The target is a VOC domain-containing protein from Pseudomonadota, possibly one domain of a longer chain. Its site combines aromatic residues on strands with loops rich in charged residues and glycine.

Target sequence: MNTATLTTQATTNQQGSQLKLDSFAHVSFPCRDLVEGRRFYVEVLGAVVRVDTPTFLSFRIAGVDLGIGTEGLAWPERVAEYPHAAFFVDAANFQAARRWLPQCGIPISEAWTRSGVEALMFFRDPSGNLIELFCKEGVPGADRLPRSGPAGHGKTVDLGKLWYDQWQLPD

Starting binder: GVEEKIKILKEQQKAVQEAMEKAKKMLKEAEGNSKLRSKLYDLIFELSQEEDALEYEIQYLKHDGNITEYMRKHPPF

The two are predicted to dock like this:
Amino acid sequence: MNTATLTTQATTNQQGSQLKLDSFAHVSFPCRDLVEGRRFYVEVLGAVVRVDTPTFLSFRIAGVDLGIGTEGLAWPERVAEYPHAAFFVDAANFQAARRWLPQCGIPISEAWTRSGVEALMFFRDPSGNLIELFCKEGVPGADRLPRSGPAGHGKTVDLGKLWYDQWQLPD
Amino acid sequence: GVEEKIKILKEQQKAVQEAMEKAKKMLKEAEGNSKLRSKLYDLIFELSQEEDALEYEIQYLKHDGNITEYMRKHPPF
């Protein structure tokens, strides 16, 4: 039996929801330091600044808008254990990112897989926001990566080891 | 009973695993057909989610309806 019955009573109808969403507009993350955040998103992730104010930056990155802002920021503890944003990358860029991110002083997770076809990895921005790179196929050895999830037999990804307190882009 | 329900779920999970392996084989044979490959990637992804959902359901029954600790240790990612 599918667990959909635990959380969803499918009231089957021809239309479903009456809410009509047009497209994804943006995601916003809290940011501890806008100068630091700007350097991370522009210089490490290749984002392009769209909006620049004293309390908020907006970037265009990978075809979407992403914002970082200091308003309401107070991560009094490290609480962002699951919420994340994910970007698709091809296999060449996935492998390049696994070299590039550490060169930029960014801790990365082990690569992992759900099915043995794709490869995935996590890292955090300097404010602790969790980011995933999702490669659908083509990474050599993906079939031997640890599988995630309860049906997998590999290790779970340790998201706690991705936190870091100090960051400067290495020279 | 509970153990018979678990047996049925494990059989369903095995069928999902077999479908996933078949889809992976088709993916290898679909080189050059980007539309078919895209559909196969989506199918494999959905099957992997179904496999995990079935495992959570099995564990739900094994833990008498309380899998909060299990899910914390075995997230879907």
């Amino acid at each position: 039996m599918n667990t959909a019955t635990l959380t969803t009573q499918a009231t089957t109808n021809q239309q479903g929801s009456q809410l009509k969403l047009d497209s994804f507009a943006h995601v916003s993350f809290p940011c501890r330091d806008l100068v630091e955040g700007r350097r991370f998103y522009v210089e490490v992730l290749g984002a392009v600044v769209r909006v620049d104010t004293p309390t908020f930056l907006s970037f265009r990155i990978a075809g979407v808008d992403l914002g970082i802002g200091t308003e309401g920021l107070a991560w009094p503890e490290r609480v962002a254990e699951y919420p994340h944003a994910a970007f698709f990358v091809d296999a060449a860029n996935f492998q390049a990112a696994r070299r590039w991110l550490p060169q930029c002083g960014i801790p990365i997770s082990e690569a992992w897989t759900r099915s043995g076809v794709e490869a995935l990895m996590f890292f955090r921005d300097p404010s602790g926001n969790l980011i995933e790179l999702f490669c659908k196929e083509g990474v050599p050895g993906a079939d031997r990566l640890p599988r995630s999830g309860p049906a997998g037999h590999g290790k779970t990804v340790d998201l706690g080891k991705l936190w870091y307190d100090q960051w400067q882009l290495p020279d | 009973g509970v153990e018979e329900k678990i047996k049925i779920l494990k059989e369903q999970q095995k069928a999902v695993q077999e479908a996933m392996e078949k889809a992976k084989k088709m993916l290898k044979e679909a080189e050059g057909n980007s539309k078919l490959r895209s559909k196969l990637y989506d199918l494999i992804f959905e099957l992997s989610q179904e496999e995990d959902a079935l495992e959570y359901e099995i564990q739900y029954l094994k833990h008498d309806g309380n899998i909060t600790e299990y899910m914390r240790k075995h997230p879907p990612f």

The binder has three helices and a short tail. It ends at residue 77, so all higher numbers here belong to the target. Structures and binding effects alike are model predictions, not experimental findings. Each variant is built on and compared with the reference, the best design so far.

## Variant 1

Predicted affinity after Y41L: improved. On helix 2, Y41 packs against target V117 and E137 and hydrogen-bonds to E137. Leucine gives up that bond and lies against K136 and E137, perhaps suiting their aliphatic stems. Y41L enters the reference.

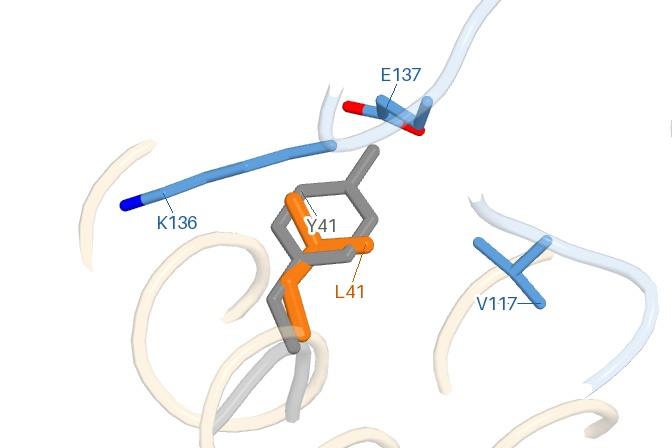
Y41L near target V117, K136 and E137, with the old side chain gray, the new one orange and target residues blue. Dashes in these pictures mark polar contacts in a single prediction; some don't hold up in repeat predictions, and the text doesn't count them.

## Variant 2

When you put K24L/L41M/K73R into the binder, predicted affinity falls sharply. No reliable pose emerges. Leucine cannot reproduce the hydrogen bond from K24, on helix 1, to the target's S115 backbone, but the three changes are confounded.

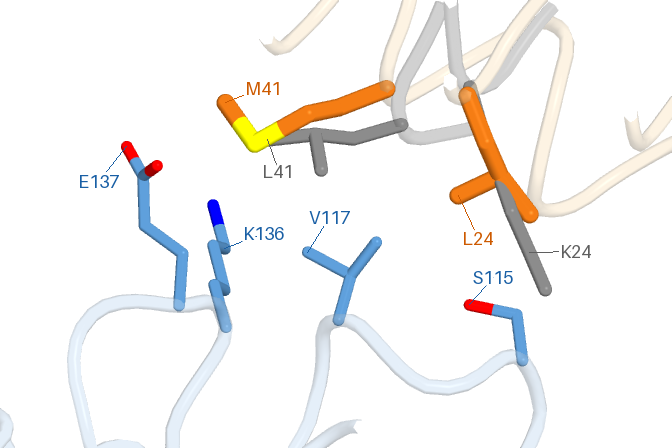
K24L and L41M near target S115, V117, K136 and E137.

## Variant 3

The K24S variant is expected to bind far more weakly than the reference. This change alone leaves the pose uncertain. Serine is probably too short to reach the S115 backbone or cover V117 as lysine does.

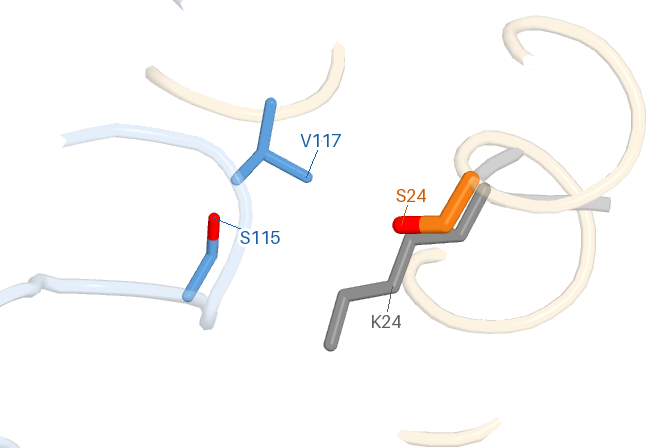
K24S near target S115 and V117.

## Variant 4

With Q13F/R72K/H74W, modelled affinity decreases. In the tail, W74 keeps histidine's contact with target P150 and adds H153, while F13 and K72 find no steady partner. Binder E51 and E55 lose A151, and D52 loses G149, so the larger ring may disturb this loop's fit.

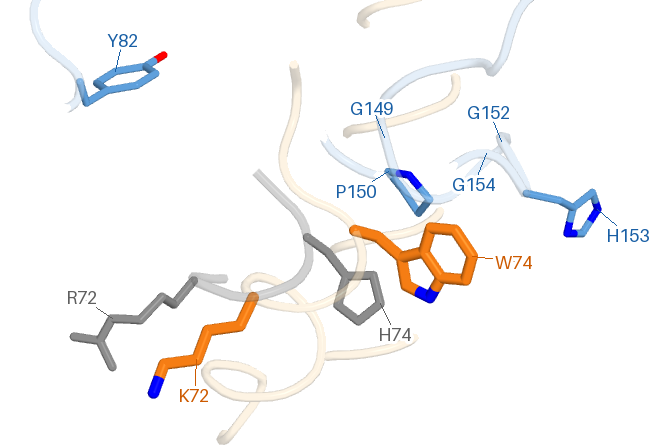
H74W and R72K near target Y82, P150 and H153.

## Variant 5

Engineered into the reference, K24F/E51M/P76F greatly loosens predicted binding. The binder cannot be placed with confidence. Losing K24 might suffice, but methionine also cannot form E51's salt bridge to target R147, and P76, whose backbone bonds to R114, is replaced too.

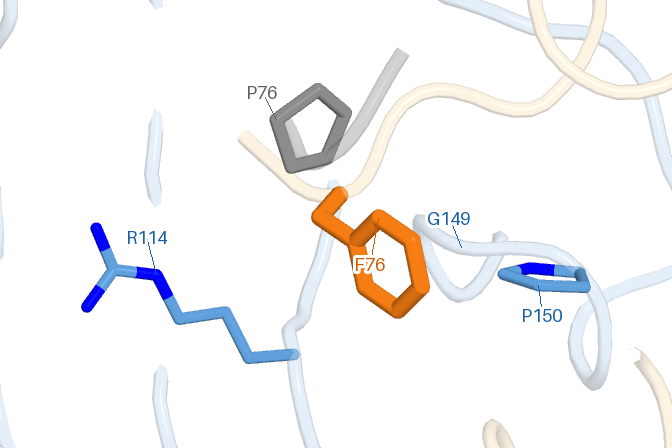
P76F near target R114, G149 and P150.

## Variant 6

Once F77A is introduced, the design becomes a weaker binder in the model. The terminal phenylalanine nestles among target Y82, W112, F122 and L159, whereas alanine reaches only W112. Binder P75 also loses its backbone bond to G149, suggesting a less anchored tail.

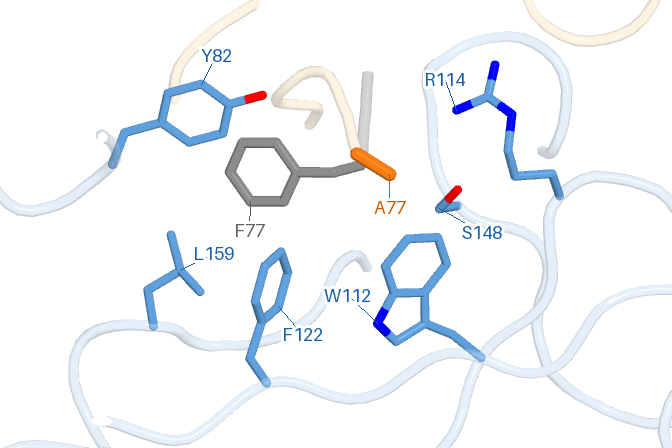
F77A near target Y82, W112, F122 and L159.

## Variant 7

Predicted affinity after R37G/F45Y/F77K: greatly reduced. No dependable pose remains. Glycine removes R37's salt bridge to target E137, and lysine brings charge to a position with hydrophobic partners. The effect of F45Y cannot be separated from these.

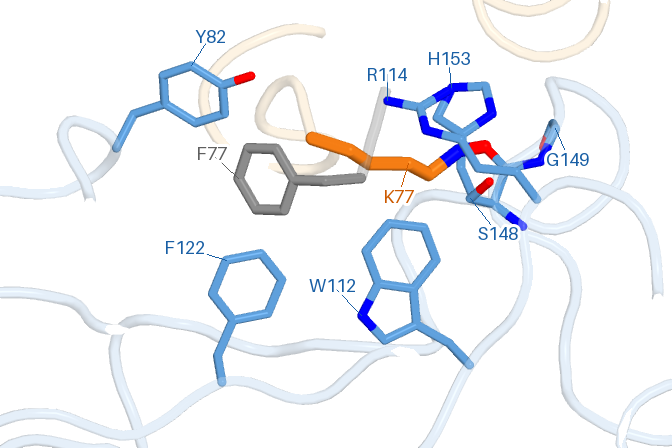
F77K near target Y82, W112, R114 and F122.

## Variant 8

When you put R37K/L41P/K73R into the binder, computed affinity falls. K37 keeps the E137 salt bridge, P41 keeps leucine's partners, and R73 only grazes G154. Proline may strain helix 2, though the lost contacts, M20 with S115 and P75 with G149, lie elsewhere.

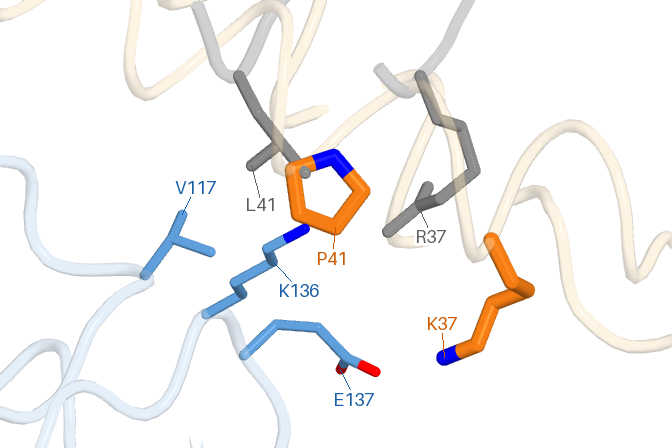
L41P and R37K near target V117, K136 and E137.

## Variant 9

The D52S variant is predicted to bind more weakly than the reference. On helix 2, D52 pairs with target R114, packs against G149 and P150, and hydrogen-bonds to the A151 backbone. Serine retains only P150, suggesting that the carboxylate matters here.

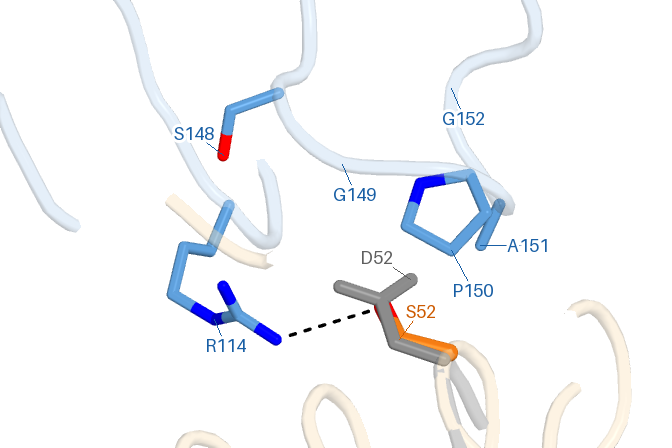
D52S near target R114, G149, P150 and A151.

## Variant 10

With D52T/E55A/R72N, affinity is expected to decrease. T52 merely brushes G149 and P150, A55 loses A151, and N72 skims G154 and K155. A second small hydroxyl residue thus fails to reproduce aspartate's bonds, although the other changes may contribute.

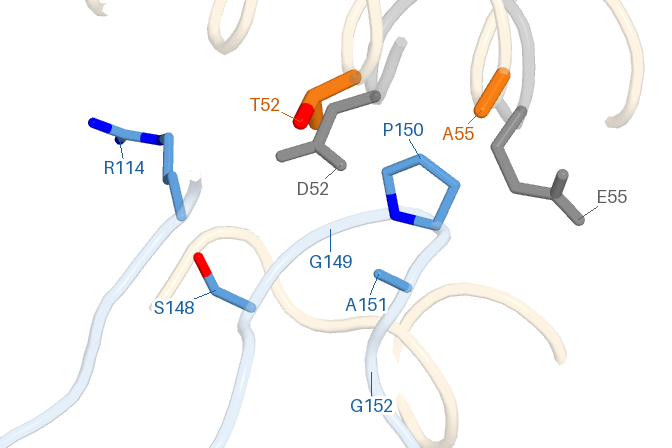
D52T and E55A near target R114, P150 and A151.

## Variant 11

Engineered into the reference, F45Y/Y56L/F77A greatly tightens predicted binding. On helix 2, Y45 trades target R114 for F88 while keeping F134, L56 still rests on P150, and Q49 gains a hydrogen bond to R114.

The tail sits differently: A77 meets R114 and F134, while P75 lies against Y82, F122 and L159, former partners of F77. Since F77A alone is unfavorable, the gain appears to depend on its new context. All three changes are carried forward.

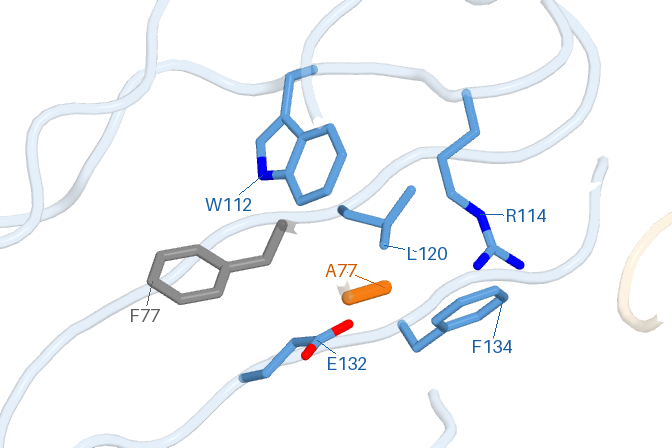
F77A near target W112, R114 and F134, with the old binder laid onto the new pose.

## Variant 12

Once Y45K is introduced, the design becomes a weaker binder in the prediction. Lysine still touches target F88 and F134, but Q49 loses R114 and A77 loses F134. D52 regains its R114 salt bridge without rescuing the result. A ring probably suits this aromatic patch better.

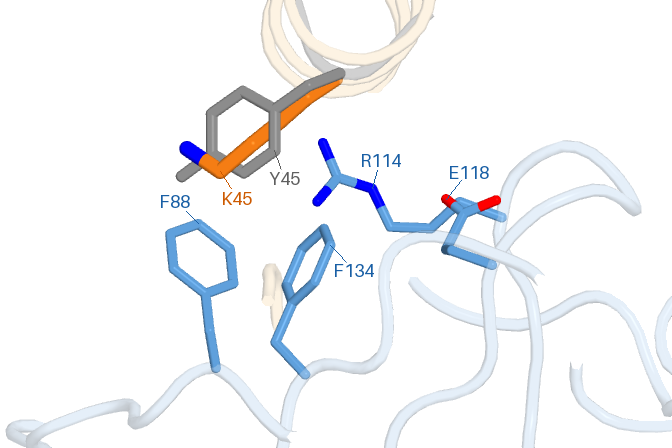
Y45K near target F88, R114 and F134.

## Variant 13

Modelled affinity after L27Y/R37W/L56Y: greatly reduced. Y27 leaves target V117 to hydrogen-bond with E137, W37 touches E137 without arginine's salt bridge, and Y56 stays on P150. The bulky rings may shift the binder, as the Y45–F88 and Q49–R114 contacts both disappear.

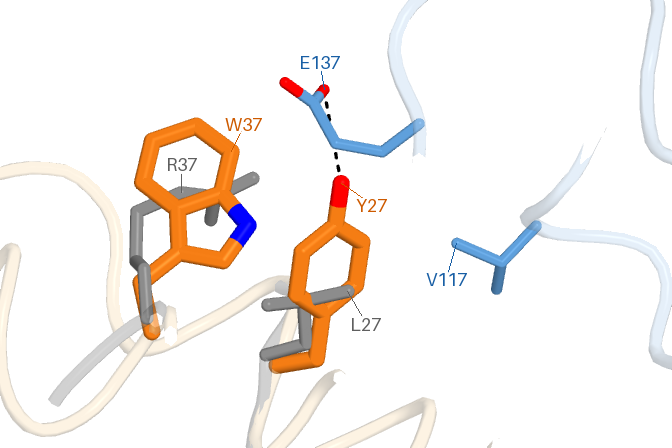
L27Y and R37W near target V117 and E137.

## Variant 14

When you put L27G into the binder, predicted affinity drops steeply. Glycine abandons leucine's hydrophobic contact with target V117 and may destabilize helix 1. Again Y45 loses F88 and Q49 loses R114, suggesting that L27 helps position the wider interface.

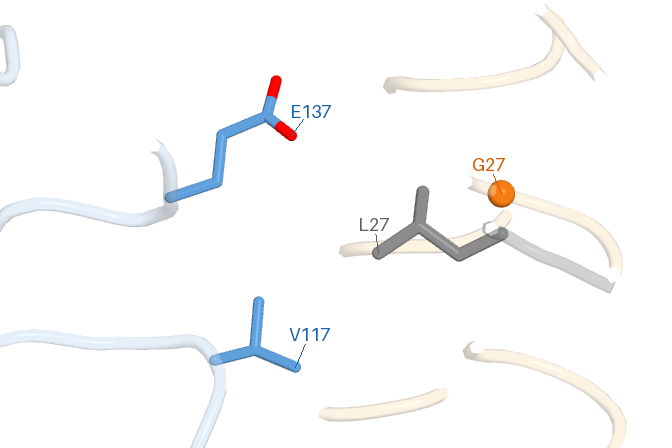
L27G near target V117 and E137.

## Variant 15

The R37L/K73M/P75R variant is expected to bind far more weakly than the reference. Its pose is unresolved. Leucine cannot pair with target E137, and arginine replaces a proline packed among Y82, F122, V157 and L159. Either could be costly, and K73M is not tested separately.

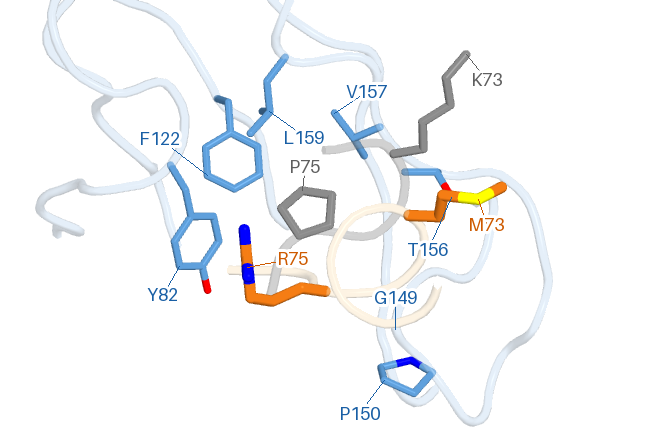
P75R and K73M near target Y82, F122, T156, V157 and L159.

## Variant 16

With M20I/H63G/K73T, predicted affinity increases. Like methionine, I20 hardly reaches target S115, and position 63 still has no steady contact. On helix 3, T73 exchanges T156 and a backbone bond to V157 for K155 and D158, while R72 gains D158 and L159. This closer fit may explain the gain, though no change is isolated. All three join the reference.

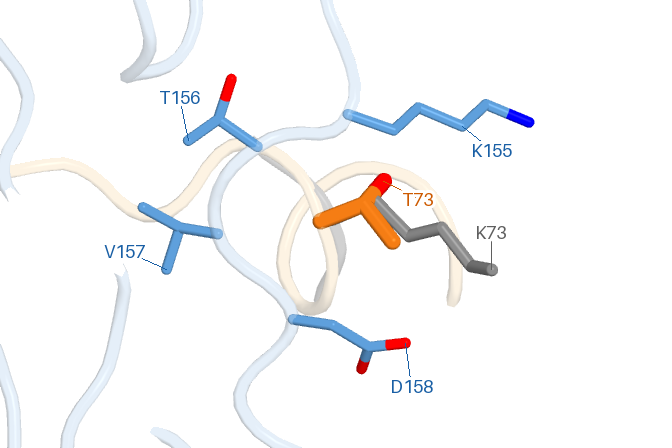
K73T near target K155, T156, V157 and D158.

## Variant 17

Engineered into the reference, S48L/E57A/P76K markedly loosens modelled binding. L48 adds target E118 to serine's R114 contact, K76 keeps proline's partners Y82 and P150, and A57 stays clear of the target. However, the Q49–R114 bond and E51–R147 salt bridge vanish, and K24 nears the like-charged R147. Leucine may be crowding the interface.

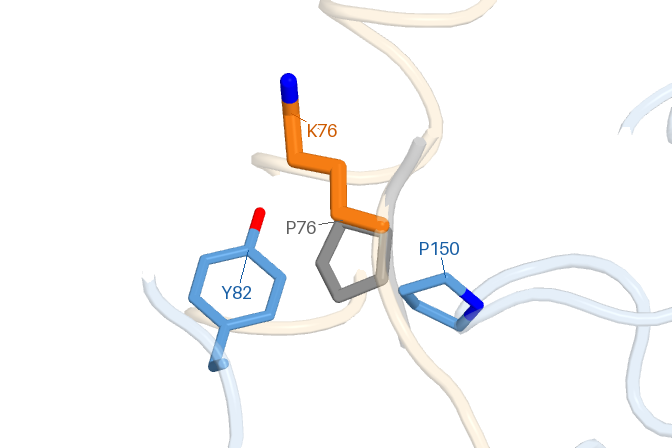
P76K near target Y82 and P150.

## Variant 18

Once E50M/H74F/P76R is introduced, the design is predicted to be a much weaker binder. F74 lacks histidine's hydrogen bond to the target's G154 backbone, R76 swaps packing on Y82 and P150 for a backbone bond to Y82, and M50 has no steady partner. The L27–V117, D42–K136 and Y45–F88 contacts also go, suggesting a shift beyond the tail.

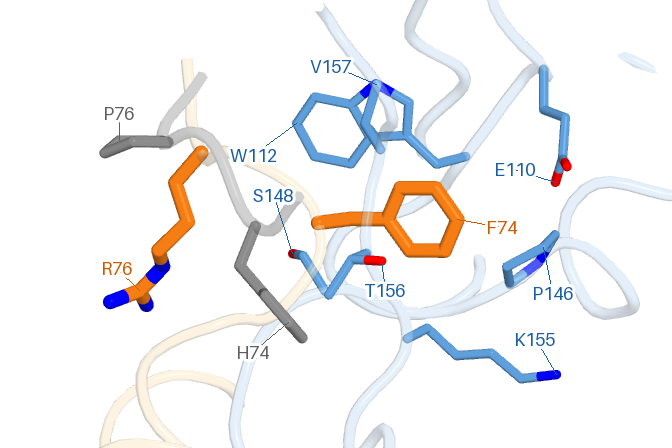
H74F and P76R near target W112, S148, K155 and T156.

## What the predictions favor

The best design is variant 16, carrying M20I/Y41L/F45Y/Y56L/H63G/K73T/F77A. It has a confidently modelled interface and is predicted to bind far better than the start.

Final binder: GVEEKIKILKEQQKAVQEAIEKAKKMLKEAEGNSKLRSKLLDLIYELSQEEDALELEIQYLKGDGNITEYMRTHPPA

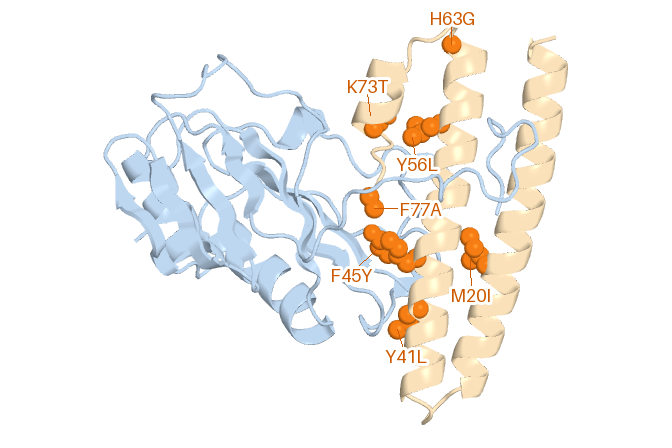
The final complex, with the target pale blue, the binder pale orange and side chains that differ from the start as orange spheres.

Single changes give the clearest guidance. The predictions favor lysine at binder position 24 to reach the target's S115 backbone, leucine at 27 against V117, and leucine over tyrosine at 41 beside E137. They also favor an aromatic ring at 45 against F88 and F134, and aspartate at 52 to bond with the A151 backbone.

Combined changes point less firmly to a positive residue at 37 for E137, a small one at 48 and glutamine at 49 for R114, and glutamate at 51 for R147. In the favored pose, R72 and T73 meet the target around D158, H74 bonds to the G154 backbone, and prolines 75 and 76 cover Y82 and its neighbors. Alanine at 77 is favored only once F45Y and Y56L accompany it.

The predictions argue against replacing K24, stripping the side chain from 27, or removing the charge at 37 or 52. More tentatively, they disfavor large hydrophobic rings at 74 and long, charged side chains at 75 and 76.